Substitutions in a minibinder against a DUF1330 protein

The target is a DUF1330 domain-containing protein from Phycisphaerales, and the sequence used may be just one of its domains. The site consists mostly of beta strands, with an adjoining loop.

Target sequence: MTQSRFELLVGLHVTDQDVYATYRKMMMPILEKYKGSFTYDFAVDQNFTSGAEHPINRLFVITFPDEQGRSQFFNDPDYKQVREKWFNPAVAGATIISSWITT

The starting design is a 78-residue minibinder: DEFEKAKKEAKEALESDDFEKFDFRRALEIKLKHKGFDVRVASLRMEGPDGKLRPIKDKKSKREFLEFLVRLYESEEQ

Predicted structure:
Amino acid sequence: MTQSRFELLVGLHVTDQDVYATYRKMMMPILEKYKGSFTYDFAVDQNFTSGAEHPINRLFVITFPDEQGRSQFFNDPDYKQVREKWFNPAVAGATIISSWITT
Amino acid sequence: DEFEKAKKEAKEALESDDFEKFDFRRALEIKLKHKGFDVRVASLRMEGPDGKLRPIKDKKSKREFLEFLVRLYESEEQ
């Protein structure tokens, strides 16, 4: 049977692919601490229109045990340092397209 | 409507266990368009047990992705 999880589909405008790759590498141990994972990753070829105020050239699904786990991850002091150093310089925009609870 | 038709087709494909011709990329694009994001998805990859991204090619992986699409299609209706 399925176990409940909190999942988010996120669209990004990545402007520095190498720095973003480093972000993914550095954040992964912290994500795992909170039992999170990336389940899907999608390349975007063209952006015809967007509901976001930025282009989207990367999409992914990230999952956590629940919303509290996601919140704790984002408030983790080590994660905040990784985000500031590697995510913020590499990503010009981020939008949560959809979020849901999987049961 | 395009979204409702896509949702029905995804559920039917999953139940029939026959999705050889199911267009996974287009199905994702339709959901994104429903949310106001009209994009062309170039590739679909899933992270495997080894942490590496890989294409979705075998029937088991396709079934898992189709199950994900159905969950995605249903999640915002609650």
């Amino acid at each position: 049977m399925t176990q409940s999880r909190f999942e988010l589909l996120v669209g990004l405008h990545v402007t520095d692919q190498d720095v973003y790759a480093t972000y993914r590498k550095m954040m992964m141990p912290i994500l795992e601490k909170y039992k999170g994972s990336f389940t899907y990753d999608f390349a975007v070829d063209q952006n015809f229109t967007s509901g976001a105020e930025h282009p989207i050239n990367r999409l992914f699904v990230i999952t956590f045990p629940d919303e509290q786990g996601r919140s704790q991850f984002f408030n983790d002091p080590d994660y905040k340092q990784v985000r500031e150093k590697w995510f913020n310089p590499a990503v010009a925009g981020a939008t949560i397209i959809s979020s849901w609870i999987t049961t | 409507d395009e979204f409702e038709k896509a949702k029905k087709e995804a559920k039917e494909a999953l139940e029939s266990d026959d999705f050889e011709k199911f267009d996974f990329r287009r199905a994702l694009e339709i959901k994104l368009k429903h949310k106001g994001f009209d994009v062309r998805v170039a590739s679909l990859r899933m992270e495997g047990p080894d942490g590496k991204l890989r294409p979705i090619k075998d029937k088991k992986s396709k079934r898992e992705f189709l199950e994900f699409l159905v969950r995605l299609y249903e999640s915002e209706e609650q």

All structures here are computed, and so is every verdict on binding; nothing is measured. Each variant is made from, and compared with, the best design so far, called the template. Substitutions are always in the binder.

Q: Binder L32, in helix 2, packs against target L59 and I97, while E64, in helix 3, only grazes target Y40. True or false: L32Q with E64D is predicted to cost binding.

A: True, and the predicted loss is large. The model finds no reliable pose, so new contacts cannot be read. A polar amide probably suits the hydrophobic patch poorly, though aspartate could also weaken helix 3.

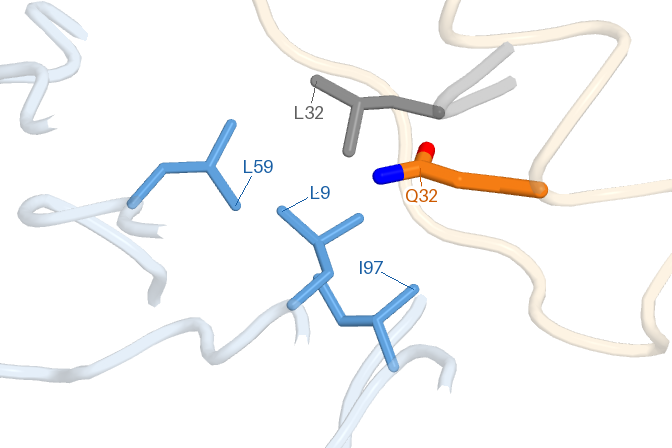
L32Q near target L9, L59 and I97, with the old side chain gray, the new one orange and target residues blue. Throughout, dashed lines are the polar contacts of just the one model drawn; the text counts only contacts that most of the models share.

Q: Binder loop residue F37 lies against target S50, G51, A52, I56, T95 and I97. R40, in strand 1, makes backbone hydrogen bonds with target D45 and Q46 and touches D45 and F48. In what direction, if any, would F37L with R40Q move predicted binding?

A: It stays about level, and the template is kept. L37 reaches only target A52, I56 and I97, Q40 holds only D45, and binder D38 loses its backbone bonds. The thinner contacts do not explain the unchanged outcome.

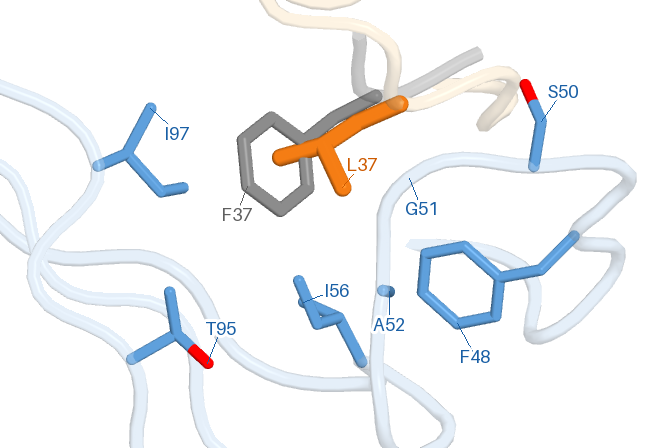
F37L beside target S50, G51, A52, I56, T95 and I97.

Q: Binder D38, in strand 1, touches target F48 and T49 and bonds to their backbone. F68, in helix 3, rests on target Y40, F42, V61 and W100. Would D38F with F68V disrupt binding in the model?

A: Yes, predicted binding falls. F38 keeps the backbone bonds, but V68 reaches only target Y40, and the salt bridge from binder R71 to target E7 goes. Valine probably underfills an aromatic pocket, although neither substitution is isolated.

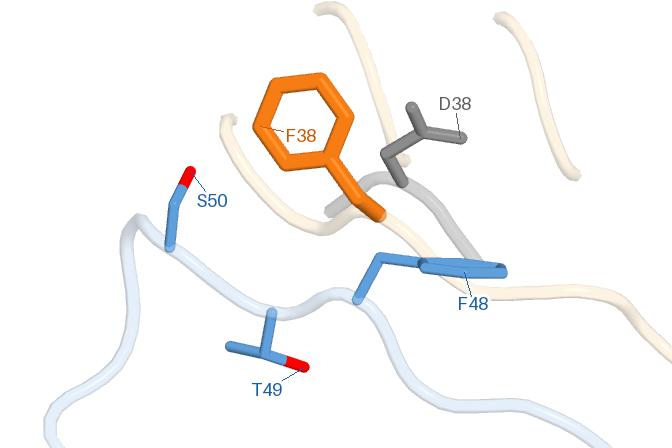
D38F beside target F48, T49 and S50.

Q: Binder V39, in strand 1, contacts target V44 and N47. Could you tell me whether V39Y is expected to improve or spoil binding?

A: It is expected to spoil it. Y39 meets target Q46, T49, P55 and I56 and hydrogen-bonds to the H54 backbone, but binder G36 and D38 lose backbone bonds to target G51 and F48. The bulky ring seems to gain its contacts at the expense of backbone pairing.

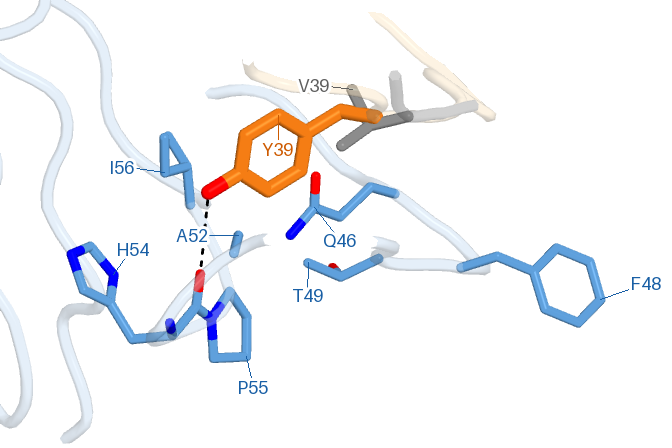
V39Y near target Q46, T49, H54, P55 and I56, with the old binder laid onto the new pose.

Q: Binder L32 sits against target L59 and I97, and E64 skims target Y40. Is the L32F, E64P variant predicted to bind less well than the template?

A: Yes, less well in the model. F32 trades target I97 for L9 and F42, while P64 still hardly meets Y40. The ring may fit poorly or proline may strain helix 3; this pair cannot separate the two.

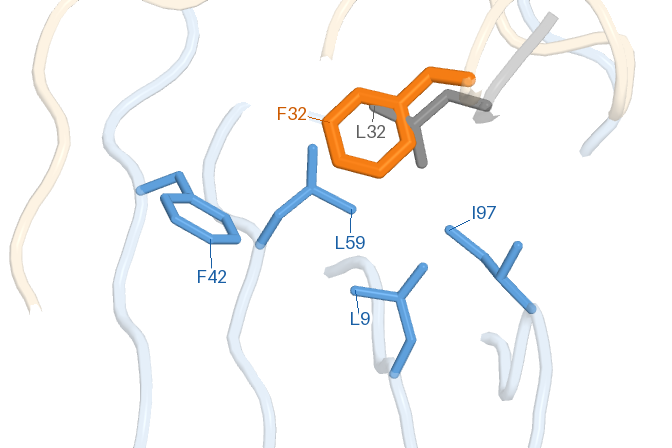
L32F among target L9, F42, L59 and I97.

Q: Binder E76, in the terminal loop, only brushes target S98. True or false: E76Y would cost some predicted binding.

A: False; predicted binding is retained, without a gain that would replace the template. Y76 merely brushes target W100, so the position is probably too peripheral to matter much.

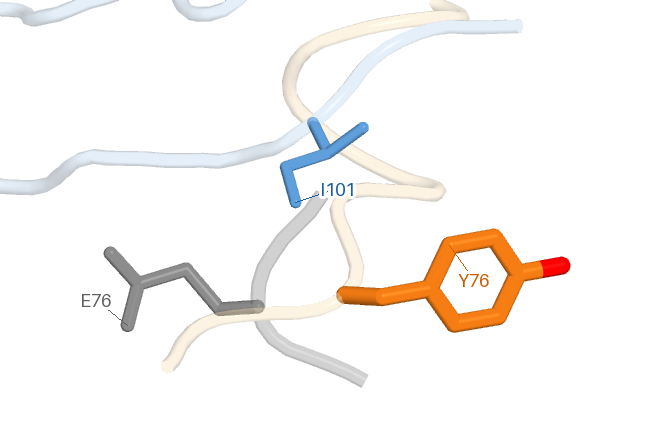
E76Y near target I101, with the old binder laid onto the new pose.

Q: Binder L28, in helix 2, leans on target F42. Which way, if any, would L28M move computed binding?

A: Neither way appreciably, so L28 stays. M28 keeps target F42 and adds L9. One flexible hydrophobic side chain apparently serves about as well as the other.

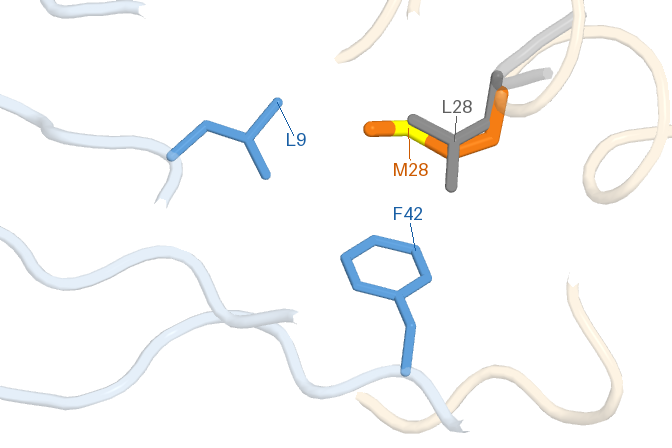
L28M beside target L9 and F42.

Q: Binder D38 touches and pairs with target F48 and T49. Would D38N disrupt modelled binding?

A: No, it looks undisturbed in the model, and the template stands. N38 keeps the backbone bonds and still touches target F48. This suggests that the main chain matters more here than the negative charge.

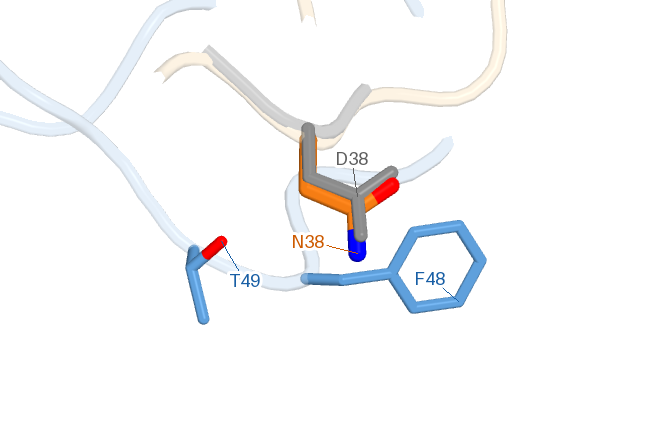
D38N beside target F48 and T49.

Q: Binder L32 contacts target L59 and I97. Is L32F on its own expected to improve or spoil binding?

A: It is expected to spoil it. F32 touches target L9 and L59 but again leaves I97. The ring is thus enough to do harm without E64P, probably because this patch fits leucine's shape better.

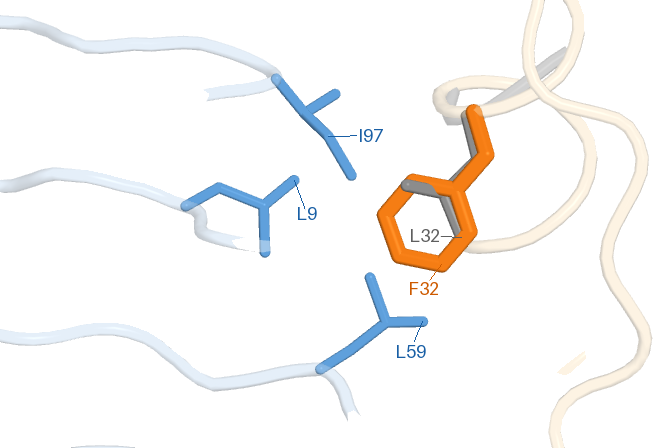
L32F beside target L9, L59 and I97.

Q: Binder L53, in strand 2, touches target D41, and F65, in helix 3, meets target Y40 and F42. Does the L53Q, F65W variant bind less well than the template in the model?

A: Yes, it is predicted to bind less well. Q53 only skims target D41 and R58, while W65 keeps the same aromatic partners. Lost packing at 53 or crowding at 65 could be responsible.

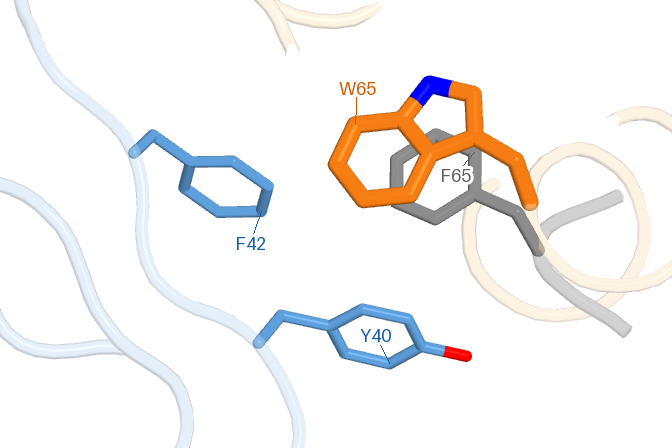
F65W against target Y40 and F42.

Q: Binder L28 rests on target F42. True or false: L28R is predicted to cost binding.

A: True, predicted binding is lost in part. R28 finds no stable partner, and the pose shifts: binder H34 gains a hydrogen bond to target S98 while K35 leaves target I97. Given that methionine is tolerated, a charge beside the hydrophobic ring is the likely problem.

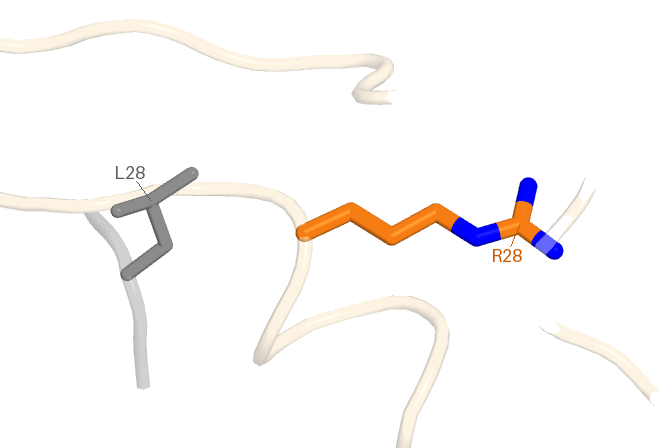
L28R, with the old binder laid onto the new pose and no target residue close enough to draw.

Q: Binder G36 makes a backbone hydrogen bond with target G51, and F37 covers target S50 to A52, I56, T95 and I97. In what direction, if any, would G36S with F37T move predicted binding?

A: It stays about where it is, as does the template. Both new residues touch the target only lightly, while binder D38 gains a hydrogen bond to target T49 and binder L53 picks up target F38. These gains may compensate, and a ring at 37 appears not to be indispensable.

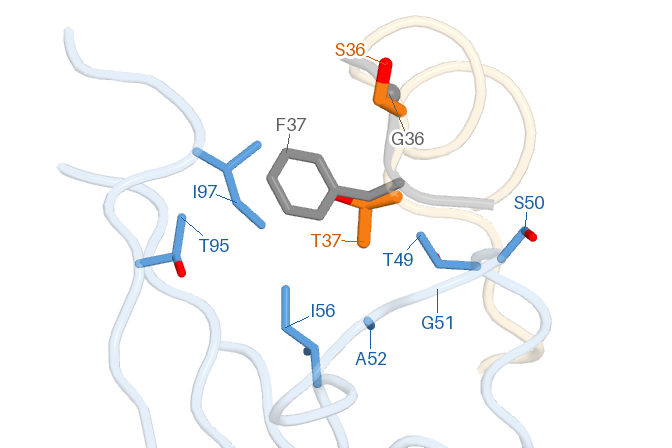
G36S and F37T near target T49, G51, A52, I56 and I97.

Q: Binder F37 lies between the target's S50 to A52 loop and I97, and F68 meets target Y40, F42, V61 and W100. Would F37M with F68L disrupt computed binding?

A: Yes, computed binding weakens. M37 retains target A52, I56 and I97, L68 retains only Y40 and W100, and binder G36 and D38 lose backbone bonds. A smaller residue at 68 again accompanies a loss, but position 37 may share the blame.

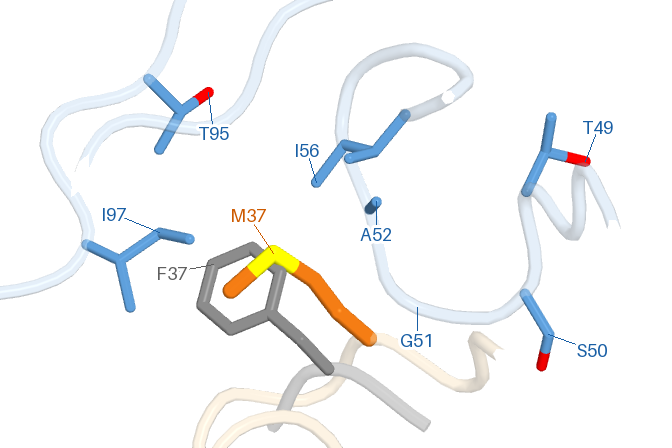
F37M near target S50, G51, A52, I56, T95 and I97.

Q: Binder L72, in helix 3, packs against target W100. Could you tell me whether L72V tends to improve or spoil predicted binding?

A: It tends to spoil it in the model. V72 still touches target W100, but contacts fade around binder G36 to D38. Valine is shorter and less favorable in helices, so it may seat the binder less well.

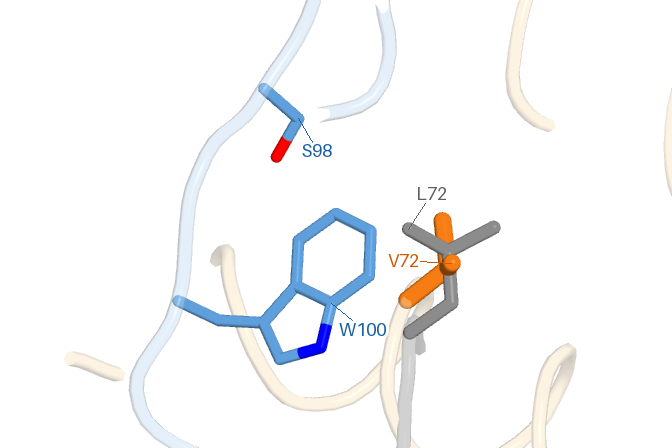
L72V beside target S98 and W100.

Q: Binder R40 pairs with the backbone of target D45 and Q46 and touches D45 and F48. Is the R40Y variant expected to bind less well than the template?

A: Yes, less well by prediction. Binder Y40 contacts target N47 instead, and the backbone bonds at 40 and 38 vanish, while binder A42 gains one to target D45. The ring seems to rearrange the strand pairing more than glutamine does.

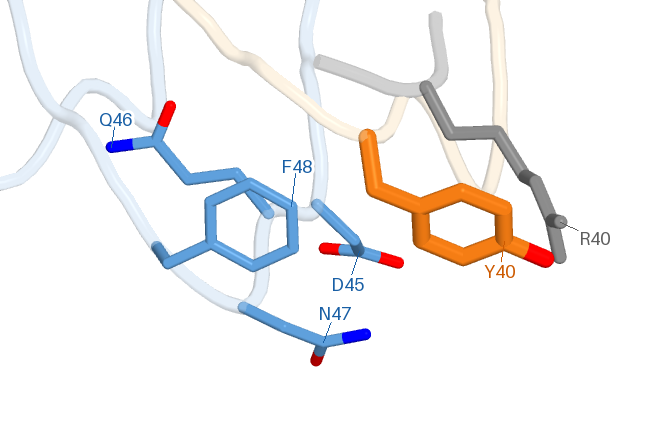
R40Y near target D45, Q46, N47 and F48.

Q: Binder F37 spans target S50 to A52, I56, T95 and I97. True or false: F37L alone would cost predicted binding.

A: True, predicted binding drops. L37 keeps only target I97, and binder G36 loses its bond to target G51. Since F37L with R40Q and F37T with G36S are neutral, the cost of removing the ring apparently depends on nearby residues.

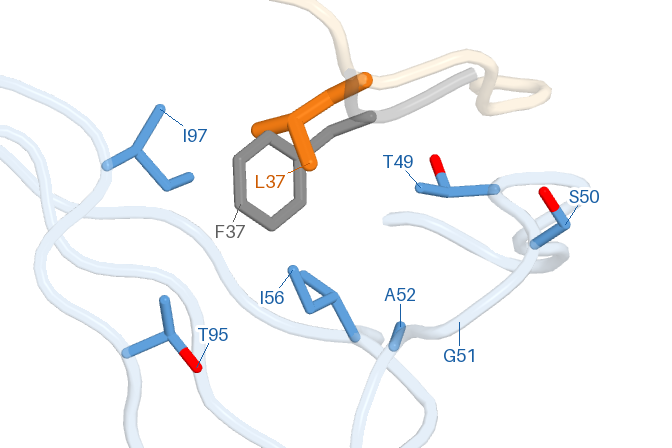
F37L near target S50, G51, A52, I56, T95 and I97.

Q: Binder L44, in strand 1, lies against target F42. In what direction, if any, would L44M move predicted binding?

A: Upward, by a large predicted margin, and this variant becomes the template. M44 still contacts target F42, and the salt bridge between binder R71 and target E7 is actually lost. The contacts do not explain the gain, though flexible, sulfur-bearing methionine may fit the ring more closely.

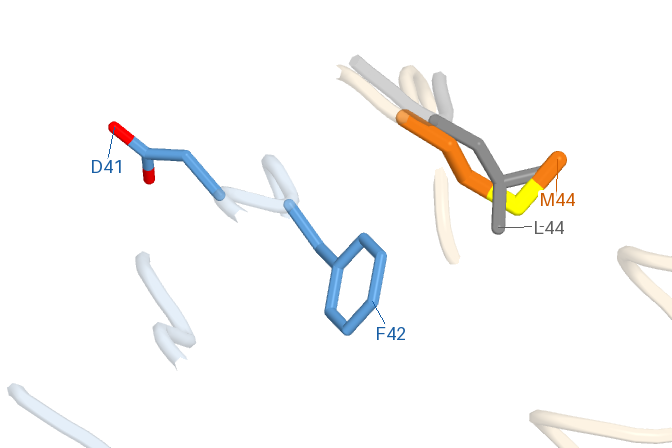
L44M beside target D41 and F42.

Q: In this template, binder L53 touches target F38, Y40 and D41, and F68 touches target Y40, V61 and W100. Would L53M with F68W disrupt modelled binding?

A: No, predicted binding improves, and both substitutions join the template. M53 keeps target Y40 and D41. W68 adds target F42 and a hydrogen bond to E7, and binder R40 forms a salt bridge with target D45. The indole plausibly fills the pocket while offering its NH to the acid, but its share of the gain is not isolated.

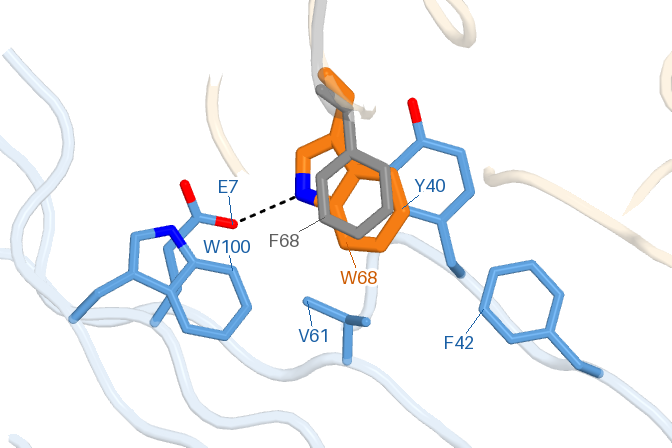
F68W among target E7, Y40, F42, V61 and W100.

Q: Binder R45, in strand 1, makes a backbone hydrogen bond with target D41. W68 bonds to target E7 and packs against Y40, F42, V61 and W100. Is R45P with W68F expected to improve or spoil binding?

A: It is expected to spoil it severely, so the template stays. P45 loses the bond to target D41, binder S43 and E47 lose theirs to target A43 and T39, and F68 gives up target E7 and F42. Proline lacks a backbone NH and probably breaks the strand pairing, though the reversion at 68 may contribute.

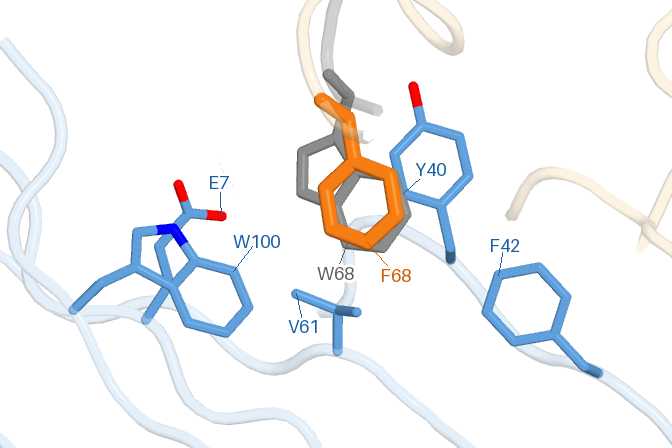
W68F among target E7, Y40, F42, V61 and W100.

The best design carries L44M, L53M and F68W. It has a confidently modelled interface and is predicted to bind far better than the start.

Final sequence: DEFEKAKKEAKEALESDDFEKFDFRRALEIKLKHKGFDVRVASMRMEGPDGKMRPIKDKKSKREFLEWLVRLYESEEQ

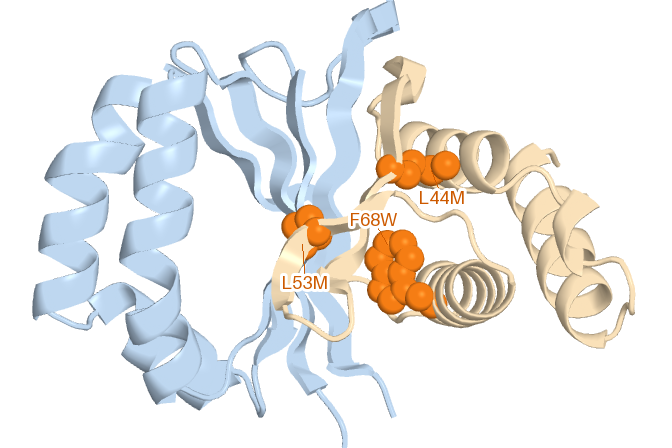
The whole final complex, with the target pale blue, the binder pale orange and side chains that differ from the start as orange spheres.

The predictions favor a binder whose strand, residues 38 to 47, pairs with the target backbone from T39 to T49, with hydrophobic side chains covering target Y40, F42 and W100. Methionine at binder 44, against target F42, is the clearest single gain. Tryptophan at 68, reaching target E7, and methionine at 53 are favored as a pair. The models also favor leucine or methionine at 28, leucine at 32 and 72, and valine at 39. Phenylalanine at 37 and 65 and arginine at 40 are reasonable to keep, while 38 accepts asparagine and 76 accepts tyrosine.

The predictions disfavor arginine at 28, phenylalanine at 32, tyrosine at 39 or 40, valine at 72 and leucine alone at 37. On the weaker evidence of paired substitutions, they also argue against glutamine at 32 or 53, smaller aliphatic residues at 68 and proline in the pairing strand.